User: Which surface does this nanobody cover on its target, a DUF3303 domain-containing protein from Actinomycetes? Here are the sequences I'm starting from.
Target: MKSLYMTTYRYREGLREDDLRDLTKRFLEVGTSEGVVSHYERLDGRGGYLITETDADSAKTYEVTLRYAPWMDFETVPITTLEDAFPVIQRVYG
Starting nanobody: DVQLQASGGGSVQAGGSLRLSCVASQNISSLNPMGWYRQVPGSQRERVALILNSYTEYAGSVEGRFTISRDNAKNSIYLQMNNLKPEDSAVYYCRASRGGSYWGQGTQVTVSS

The two are predicted to dock like this:
Amino acid sequence: MKSLYMTTYRYREGLREDDLRDLTKRFLEVGTSEGVVSHYERLDGRGGYLITETDADSAKTYEVTLRYAPWMDFETVPITTLEDAFPVIQRVYG
Amino acid sequence: DVQLQASGGGSVQAGGSLRLSCVASQNISSLNPMGWYRQVPGSQRERVALILNSYTEYAGSVEGRFTISRDNAKNSIYLQMNNLKPEDSAVYYCRASRGGSYWGQGTQVTVSS
């Protein structure tokens, strides 16, 4: 059963133009982890967001995290849709 | 693990056309970027075309002559090669990224004068 996650990434302070050029090369080589369904960059240039639907292989996810860690920090939270959440909210609080 | 199968190579006279196909074993909606590379013996592989969803990019030597496209329903990308020149002769490889690189086996394109 696949689960849905939102990952926020934030570029590290002090990245220079050459670092960002290297990041672009890394992205061409590595891409993203399995299951990405949406990918957004922040217009302020400070990071972006991924929505991922996967059955979570933590080793594969960690490998991708490490391949990007020199450029950015990651925060991942499990999420669900309002459609799936609302019946449960109603059951608990309704 | 993603398997990529490239096909469509062959021999053609200069000025001719060929269309390469690359079929993935899995849904390509999460394979980004994808692209076509080529290699002449004794040289490194060079990127010919790149596709990231609807965004496309080409090497200067092929721009205006080659078109990369993507059909998610068929799990495929394509390279339409028009006005072929002898210098386009190479082994062509498709490539996809998802947590690393996946490469297809090559398909030979030979363009005669």
């Amino acid at each position: 059963m696949k689960s849905l996650y939102m990952t926020t990434y934030r570029y590290r302070e002090g990245l220079r133009e050459d670092d960002l050029r290297d990041l672009t090369k890394r992205f061409l080589e590595v891409g993203t982890s399995e299951g990405v369904v949406s990918h957004y960059e922040r217009l302020d240039g400070r990071g972006g967001y991924l929505i991922t639907e996967t059955d979570a292989d933590s080793a594969k996810t960690y490998e991708v995290t490490l391949r990007y860690a020199p450029w950015m920090d990651f925060e991942t939270v499990p999420i669900t849709t309002l459609e799936d959440a609302f019946p449960v909210i109603q059951r608990v609080y309704g | 693990d993603v398997q990529l199968q490239a096909s469509g190579g062959g021999s053609v006279q200069a000025g001719g056309s060929l269309r390469l196909s690359c079929v993935a074993s899995q849904n390509i909606s999460s394979l980004n970027p994808m692209g076509w590379y080529r290699q002449v013996p004794g040289s490194q592989r060079e990127r010919v075309a790149l596709i990231l969803n609807s965004y496309t990019e080409y090497a200067g030597s092929v721009e205006g002559r080659f078109t990369i496209s993507r059909d998610n329903a068929k799990n495929s990308i394509y390279l339409q090669m028009n006005n072929l020149k002898p210098e386009d002769s190479a082994v062509y490889y498709c490539r996809a990224s998802r947590g690393g690189s996946y490469w297809g086996q090559g398909t030979q394109v030979t363009v005669s004068s």

Expert: It covers the end of a target helix, F27 to V30, and the loop that follows, chiefly T32 and E34. F27, L28 and V30 are greasy; E29 and E34 are acidic. From the binder, P33 in CDR1 and L50 and L52 in CDR2 rest on F27 and L28. CDR3 does the polar work: the side chains of R95, S97 and S101 hydrogen-bond to the helix backbone, R98 lies against E34, and G99 and G100 pair backbone to backbone with V30, G99 also with T32. Residues are counted straight along each chain, not by an antibody scheme. The structures are modelled, and every verdict on binding comes from a computed estimate of the interface, not a measurement.

User: Take the mutant S30L/P33R/S101Y. How does it compare with the starting design?

Expert: It shows a large predicted loss, so the working design stays as it was. Before the edits, S30 only grazes target G35 and V36, P33 covers F27 and L28, and S101 hydrogen-bonds to the backbone of E29. The model gives no trustworthy placement for the mutant, so its new contacts can't be read. One possible reason is size: R33 is far bulkier than the compact proline it replaces. The three edits came together, so none can be blamed alone.

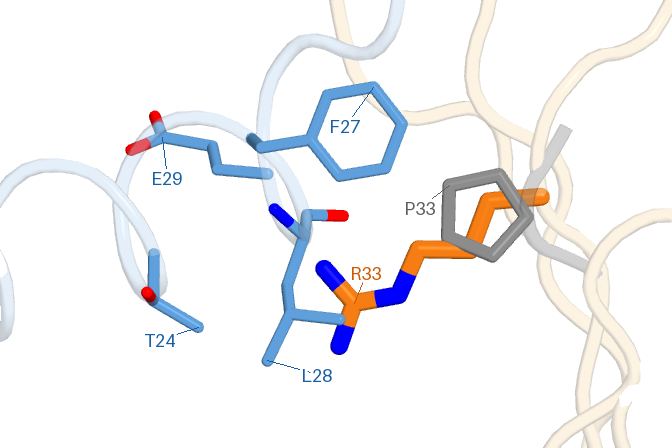
P33R, laid onto the earlier design's pose, with the old side chain gray, the new one orange and target residues T24, F27, L28 and E29 blue. In every panel, a dashed line is a polar contact in that particular model; some don't hold up in repeat predictions, and the text doesn't count them.

User: What about L50I/G100K, one edit in CDR2 and one in CDR3?

Expert: Predicted binding is unchanged, and neither edit is kept. I50 still rests on target L28, as L50 does; both are greasy and similar in size. K100 loses G100's backbone pairing with V30 and only skims E29 and V30. Nearby, R95 drops its hydrogen bonds to the backbone of L28 and E29. Those losses would suggest a weaker design, and the contacts don't explain why none is predicted.

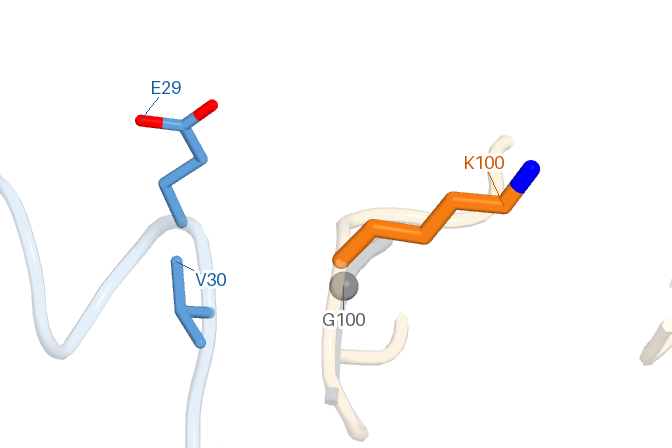
G100K beside target residues E29 and V30.

User: S97 hydrogen-bonds to the backbone of L28. What happens with S97A alone?

Expert: Predicted affinity stays level, and the working design keeps S97. Alanine can't make the side-chain hydrogen bond, and A97 makes only light contact with target L28, E29, V30 and G31. Binder R95 now packs against E29. Since this is a single edit, the inference is fairly direct: the S97 hydrogen bond seems to contribute little here.

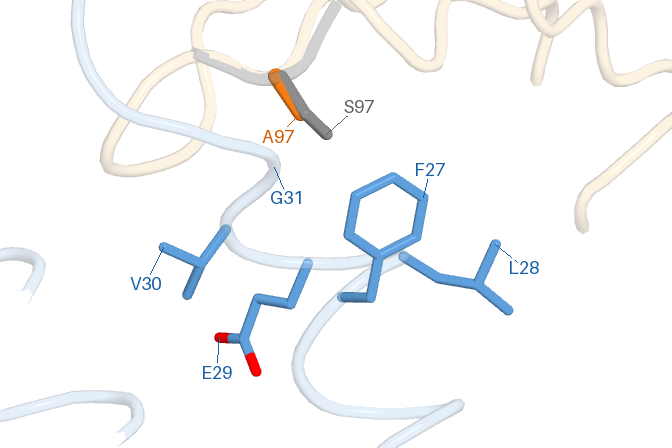
S97A against target residues F27, L28, E29, V30 and G31.

User: And S101H, also on its own?

Expert: No real change is predicted, so S101 stays. H101 keeps the hydrogen bond to the backbone of target E29 and adds one to that residue's side chain. R95 shifts too, giving up its own hydrogen bond to the E29 backbone for packing and a salt bridge with the E29 side chain. The likely reading is that one set of polar contacts with E29 replaces another of similar worth.

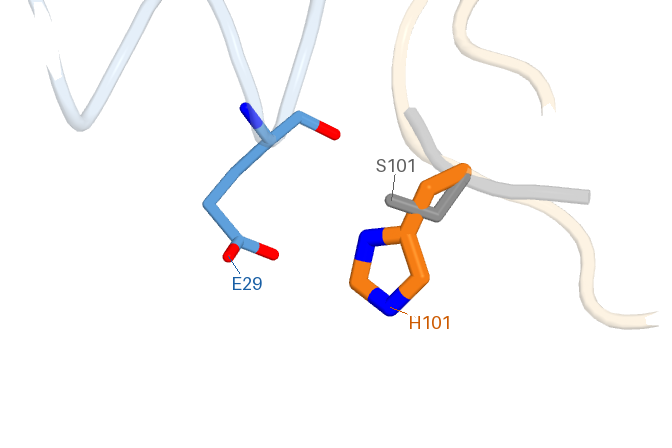
S101H next to target residue E29.

User: How does P33Y/G99M fare?

Expert: Predicted binding is reduced, and the working design is unaltered. P33 covers target F27 and L28, while G99 pairs through its backbone with V30 and T32. No reliable placement emerges for either new side chain. Both are much larger than the residues they replace, which may be the trouble, but the pair can't be separated.

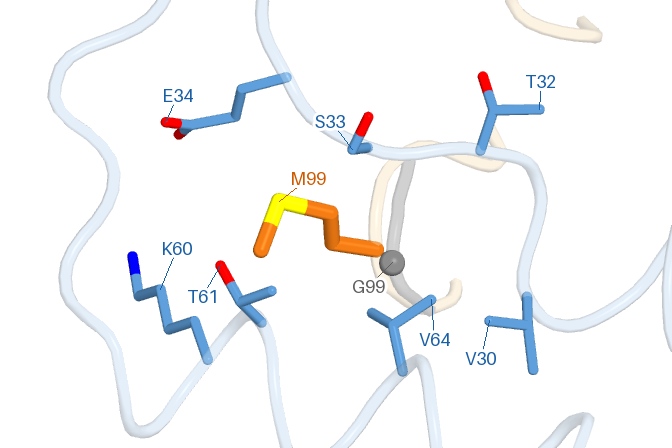
G99M among target residues V30, T32, S33, E34, K60, T61 and V64.

User: Try P33K/G99S/S101H against the same working design.

Expert: This mutant suffers a large predicted loss and is set aside. Again the model offers no dependable pose, so what happens to P33's cover of F27 and L28, or G99's pairing with V30 and T32, is unknown. S101H alone made no difference, which points suspicion at the other two edits without choosing between them. Lysine, like arginine and tyrosine before it, is bulkier than proline at position 33.

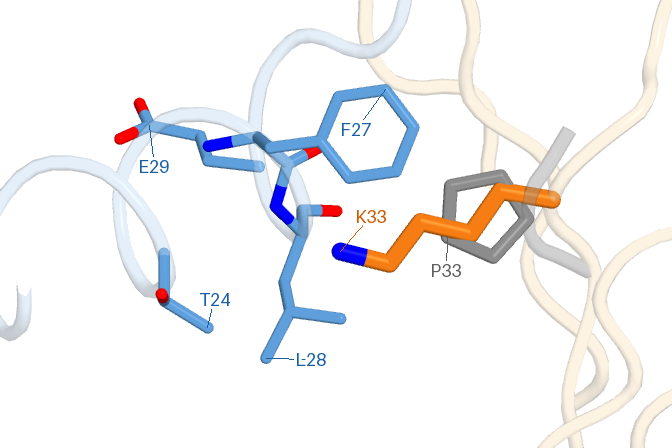
P33K, laid onto the earlier design's pose, near target residues T24, F27, L28 and E29.

User: What does R95K/G100Y do in CDR3?

Expert: Predicted affinity neither rises nor falls, so R95 and G100 remain. K95 keeps the hydrogen bond to the backbone of target L28 but loses the one to E29. Y100 gives up the backbone pairing with V30, and its side chain instead packs on and hydrogen-bonds to E63, on another target helix. The new contact may offset the lost ones.

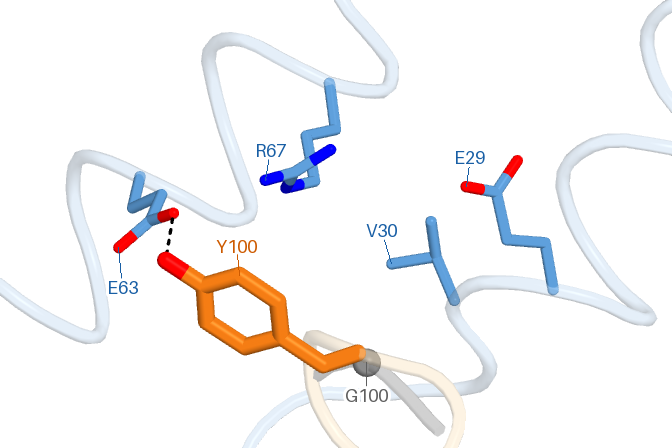
G100Y with target residues E29, V30, E63 and R67.

User: Now S97Y/S101R, two CDR3 serines whose side chains both reach the helix backbone.

Expert: A large loss is predicted, and both serines stay. S97 bonds to the backbone of target L28 and S101 to that of E29; in the mutant neither position can be placed with confidence. Alanine at 97 and histidine at 101 were each tolerated alone, so the exchanges themselves aren't forbidden. The bulk of Y97 and R101 is a plausible cause, though which matters more is open.

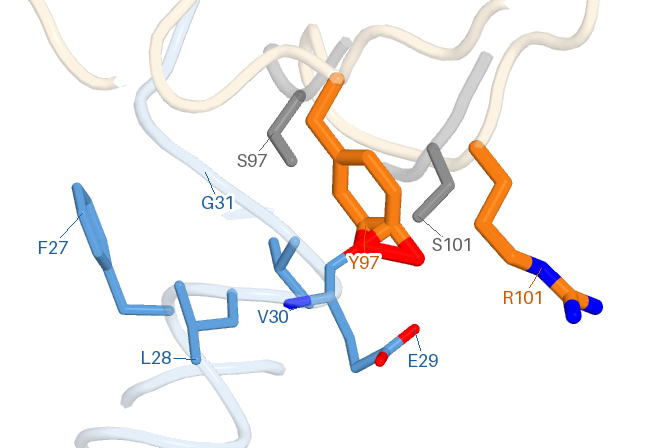
S97Y and S101R facing target residues F27, L28, E29, V30 and G31.

User: What of R95K/S97A/R98Q?

Expert: Here there is a predicted gain, and the working design now carries K95, A97 and Q98. K95 holds the backbone of target L28 but not E29, and A97 sits lightly along F27 to G31. Q98 still packs on E34, as R98 did, and adds a backbone pairing with V30. In CDR1, S30 comes to rest on G35. S97A alone was neutral, and R95K was neutral alongside G100Y, so R98Q is a candidate for the credit, but no mutant isolates it.

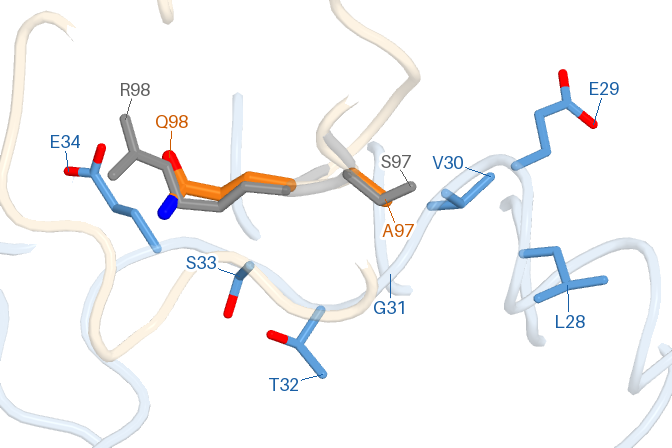
S97A and R98Q along target residues L28, E29, V30, G31, T32, S33 and E34.

User: On that new working design, what does L52I do in CDR2?

Expert: Predicted binding is unchanged, so L52 stays for now. L52 packs on target F27, and I52 touches it more lightly. Both side chains are greasy and alike in size, which probably explains the small effect.

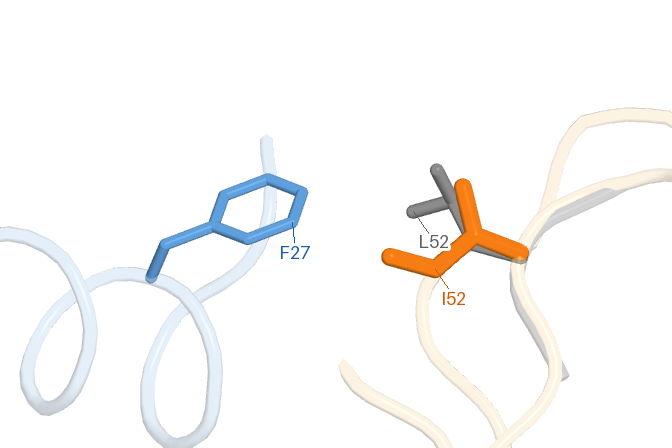
L52I beside target residue F27.

User: And L31V in CDR1, where L31 has no steady contact with the target?

Expert: Predicted affinity increases, and V31 joins the working design. V31 packs on target V36, S38 and H39, extending the interface from the loop onto a strand. Its neighbors settle as well: the S29 side chain hydrogen-bonds to the backbone of V36, while N32 packs on G31 and bonds to the backbone of T32. S30 leaves G35. As the only edit, L31V earns the credit; the smaller valine seems to suit this spot better than leucine.

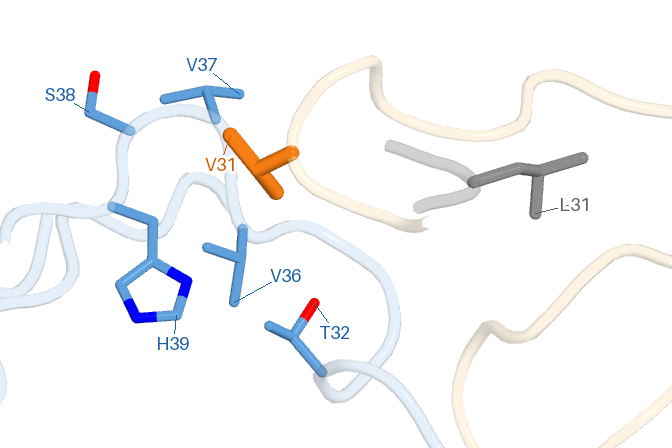
L31V, with the old binder laid onto the new pose, near target residues T32, V36, V37, S38 and H39.

User: Next, A97N/Q98R, which puts arginine back at 98.

Expert: A predicted loss, so A97 and Q98 remain. N97 gains a hydrogen bond to the backbone of target L28 and still packs on E29, but no longer on V30. R98 keeps its packing on E34 and pairs through its backbone with V30. N32 loses its packing on G31. On paper the polar contacts grow, so the contact list doesn't account for the drop, and the two edits aren't separated.

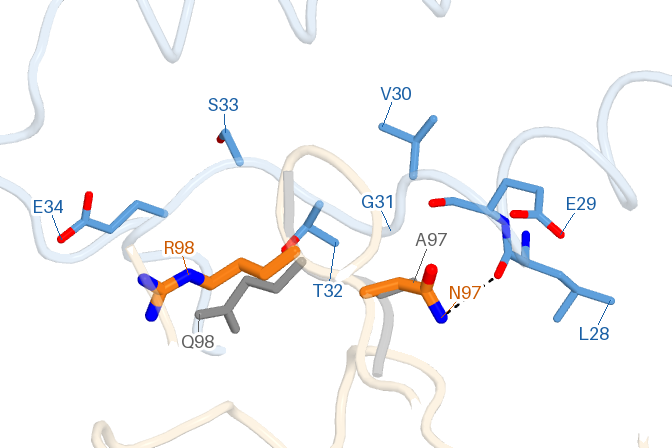
A97N and Q98R near target residues L28, E29, V30, G31, T32, S33 and E34.

User: How about L52F/A97T?

Expert: It comes out even with the working design, which keeps L52 and A97. F52 packs on target F27 just as L52 does, and T97 packs on E29 and V30 just as A97 does. N32 loses its packing on G31 and T32, at no visible cost in the prediction. Threonine is only modestly larger than alanine, which may be why it is tolerated.

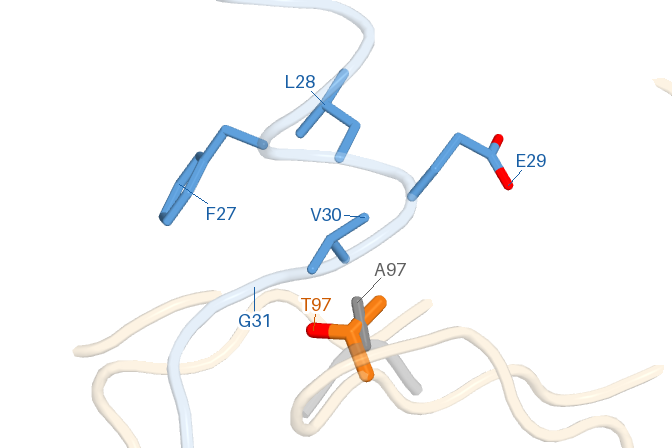
A97T with target residues F27, L28, E29, V30 and G31.

User: G99 pairs backbone to backbone with V30 and T32. What does G99P do?

Expert: It brings a large predicted loss, and G99 stays. P99 packs on target V30, T32 and V64, but both backbone pairings vanish. Elsewhere K95 bonds to the backbone of E29 and A97 reaches L28, while V31 slips off H39 and N32 off G31 and T32. Proline's ring restricts the backbone and its hydrogen bonding, so the lost pairing is the likely cause; added greasy contact doesn't make up for it.

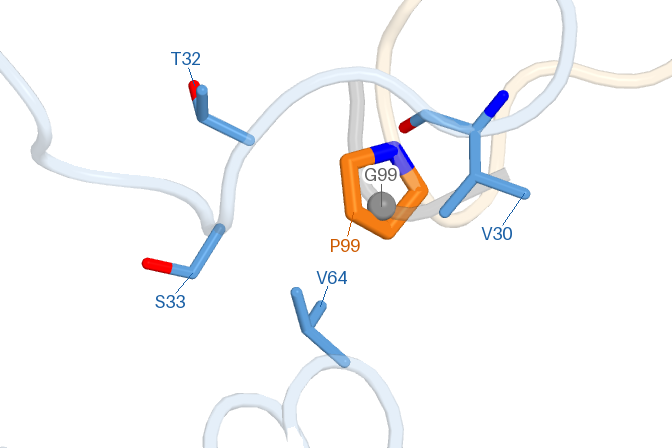
G99P against target residues V30, T32, S33 and V64.

User: Then L52I/G99R, which returns to isoleucine at 52 and puts a long charged side chain at 99?

Expert: Predicted binding is improved, and the working design takes on both I52 and R99. I52 touches target F27 and L28 only lightly. R99 keeps the backbone pairing with V30 and T32, and its side chain packs across E34, K60, E63 and V64, forming salt bridges with E34 and E63. It also lies near K60, a like charge, but the two acids probably outweigh that. L52I was neutral by itself in an earlier working design, so G99R is the likelier source of the gain, though not a proven one.

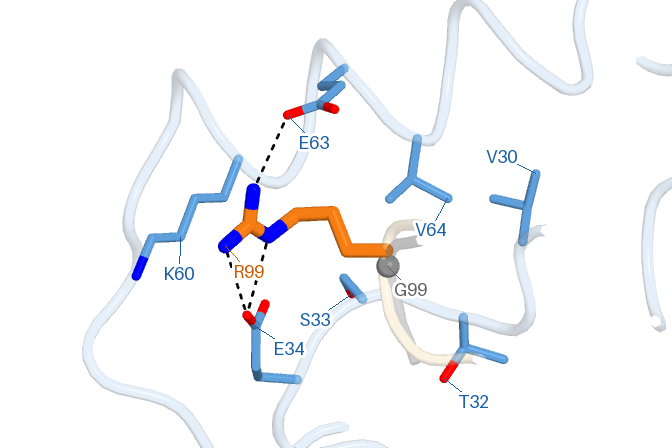
G99R among target residues V30, T32, S33, E34, K60, E63 and V64.

User: And V31A/R99W on top of that?

Expert: Predicted affinity decreases, so V31 and R99 are kept. A31 holds only target V36, losing S38 and H39. W99 retains the backbone pairing and packs broadly on S33, E34, A56, K60, T61 and V64, but without a charge it can't form the salt bridges to E34 and E63. K95 also loses its salt bridge with E29, although it and N32 pick up new hydrogen bonds to the target backbone. Either edit could be responsible.

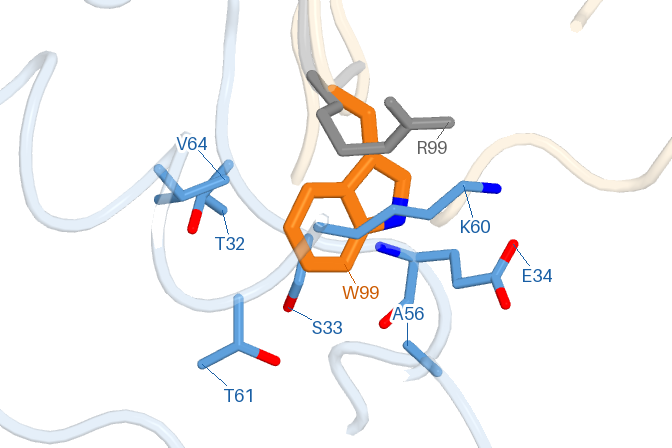
R99W over target residues T32, S33, E34, A56, K60, T61 and V64.

User: So which design stands as the best overall, and how far is it from the start?

Expert: It is the working design from L52I/G99R, with a large predicted gain over the start. It carries L31V, L52I, R95K, S97A, R98Q and G99R, and its modelled interface is a confident one.
Best design: DVQLQASGGGSVQAGGSLRLSCVASQNISSVNPMGWYRQVPGSQRERVALIINSYTEYAGSVEGRFTISRDNAKNSIYLQMNNLKPEDSAVYYCKAAQRGSYWGQGTQVTVSS

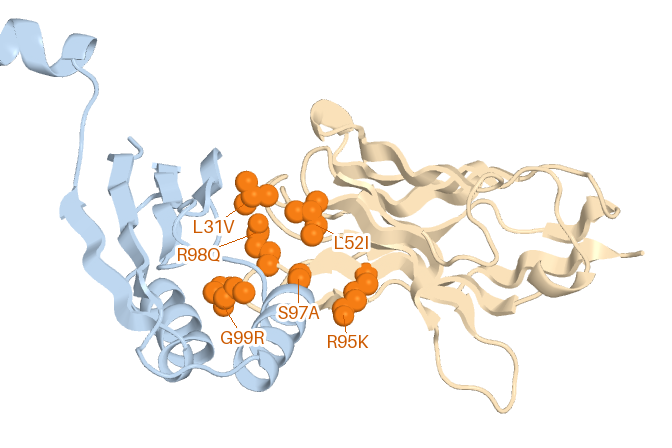
The whole final complex, with the target pale blue, the binder pale orange and the side chains that differ from the start shown as orange spheres.

User: What does this target want from a binder, then?

Expert: The predictions favor a compact, greasy contact on F27 and L28. P33 serves there, and every mutant that replaced it with R, Y or K lost, though always with other edits alongside. L50 and position 52 add greasy cover, and 52 accepts leucine, isoleucine or phenylalanine with little change.

At 31, valine is favored for reaching V36, S38 and H39; leucine is worse, and alanine appeared only in a losing pair.

Position 99 looks most demanding. Its backbone should stay paired with V30 and T32, which makes proline a clear choice to avoid, and a positive side chain that reaches E34 and E63 looks best. Methionine, serine and tryptophan there all came in losing mutants, each with another edit.

At 97, small side chains are favored: serine, alanine and threonine hold up, while asparagine and tyrosine appeared in losing pairs. Position 95 takes arginine or lysine, either able to engage the helix end around E29. Glutamine at 98 came with a gain and arginine's return with a loss, but never in isolation. Serine at 101 is a safe choice for bonding to E29; histidine matches it, while tyrosine and arginine appeared only in mutants with large losses. Position 100 seems more forgiving, since lysine and tyrosine each left the prediction level in paired edits.

Above all, a longer list of contacts is not a reliable guide: several mutants gained hydrogen bonds or packing without any predicted benefit.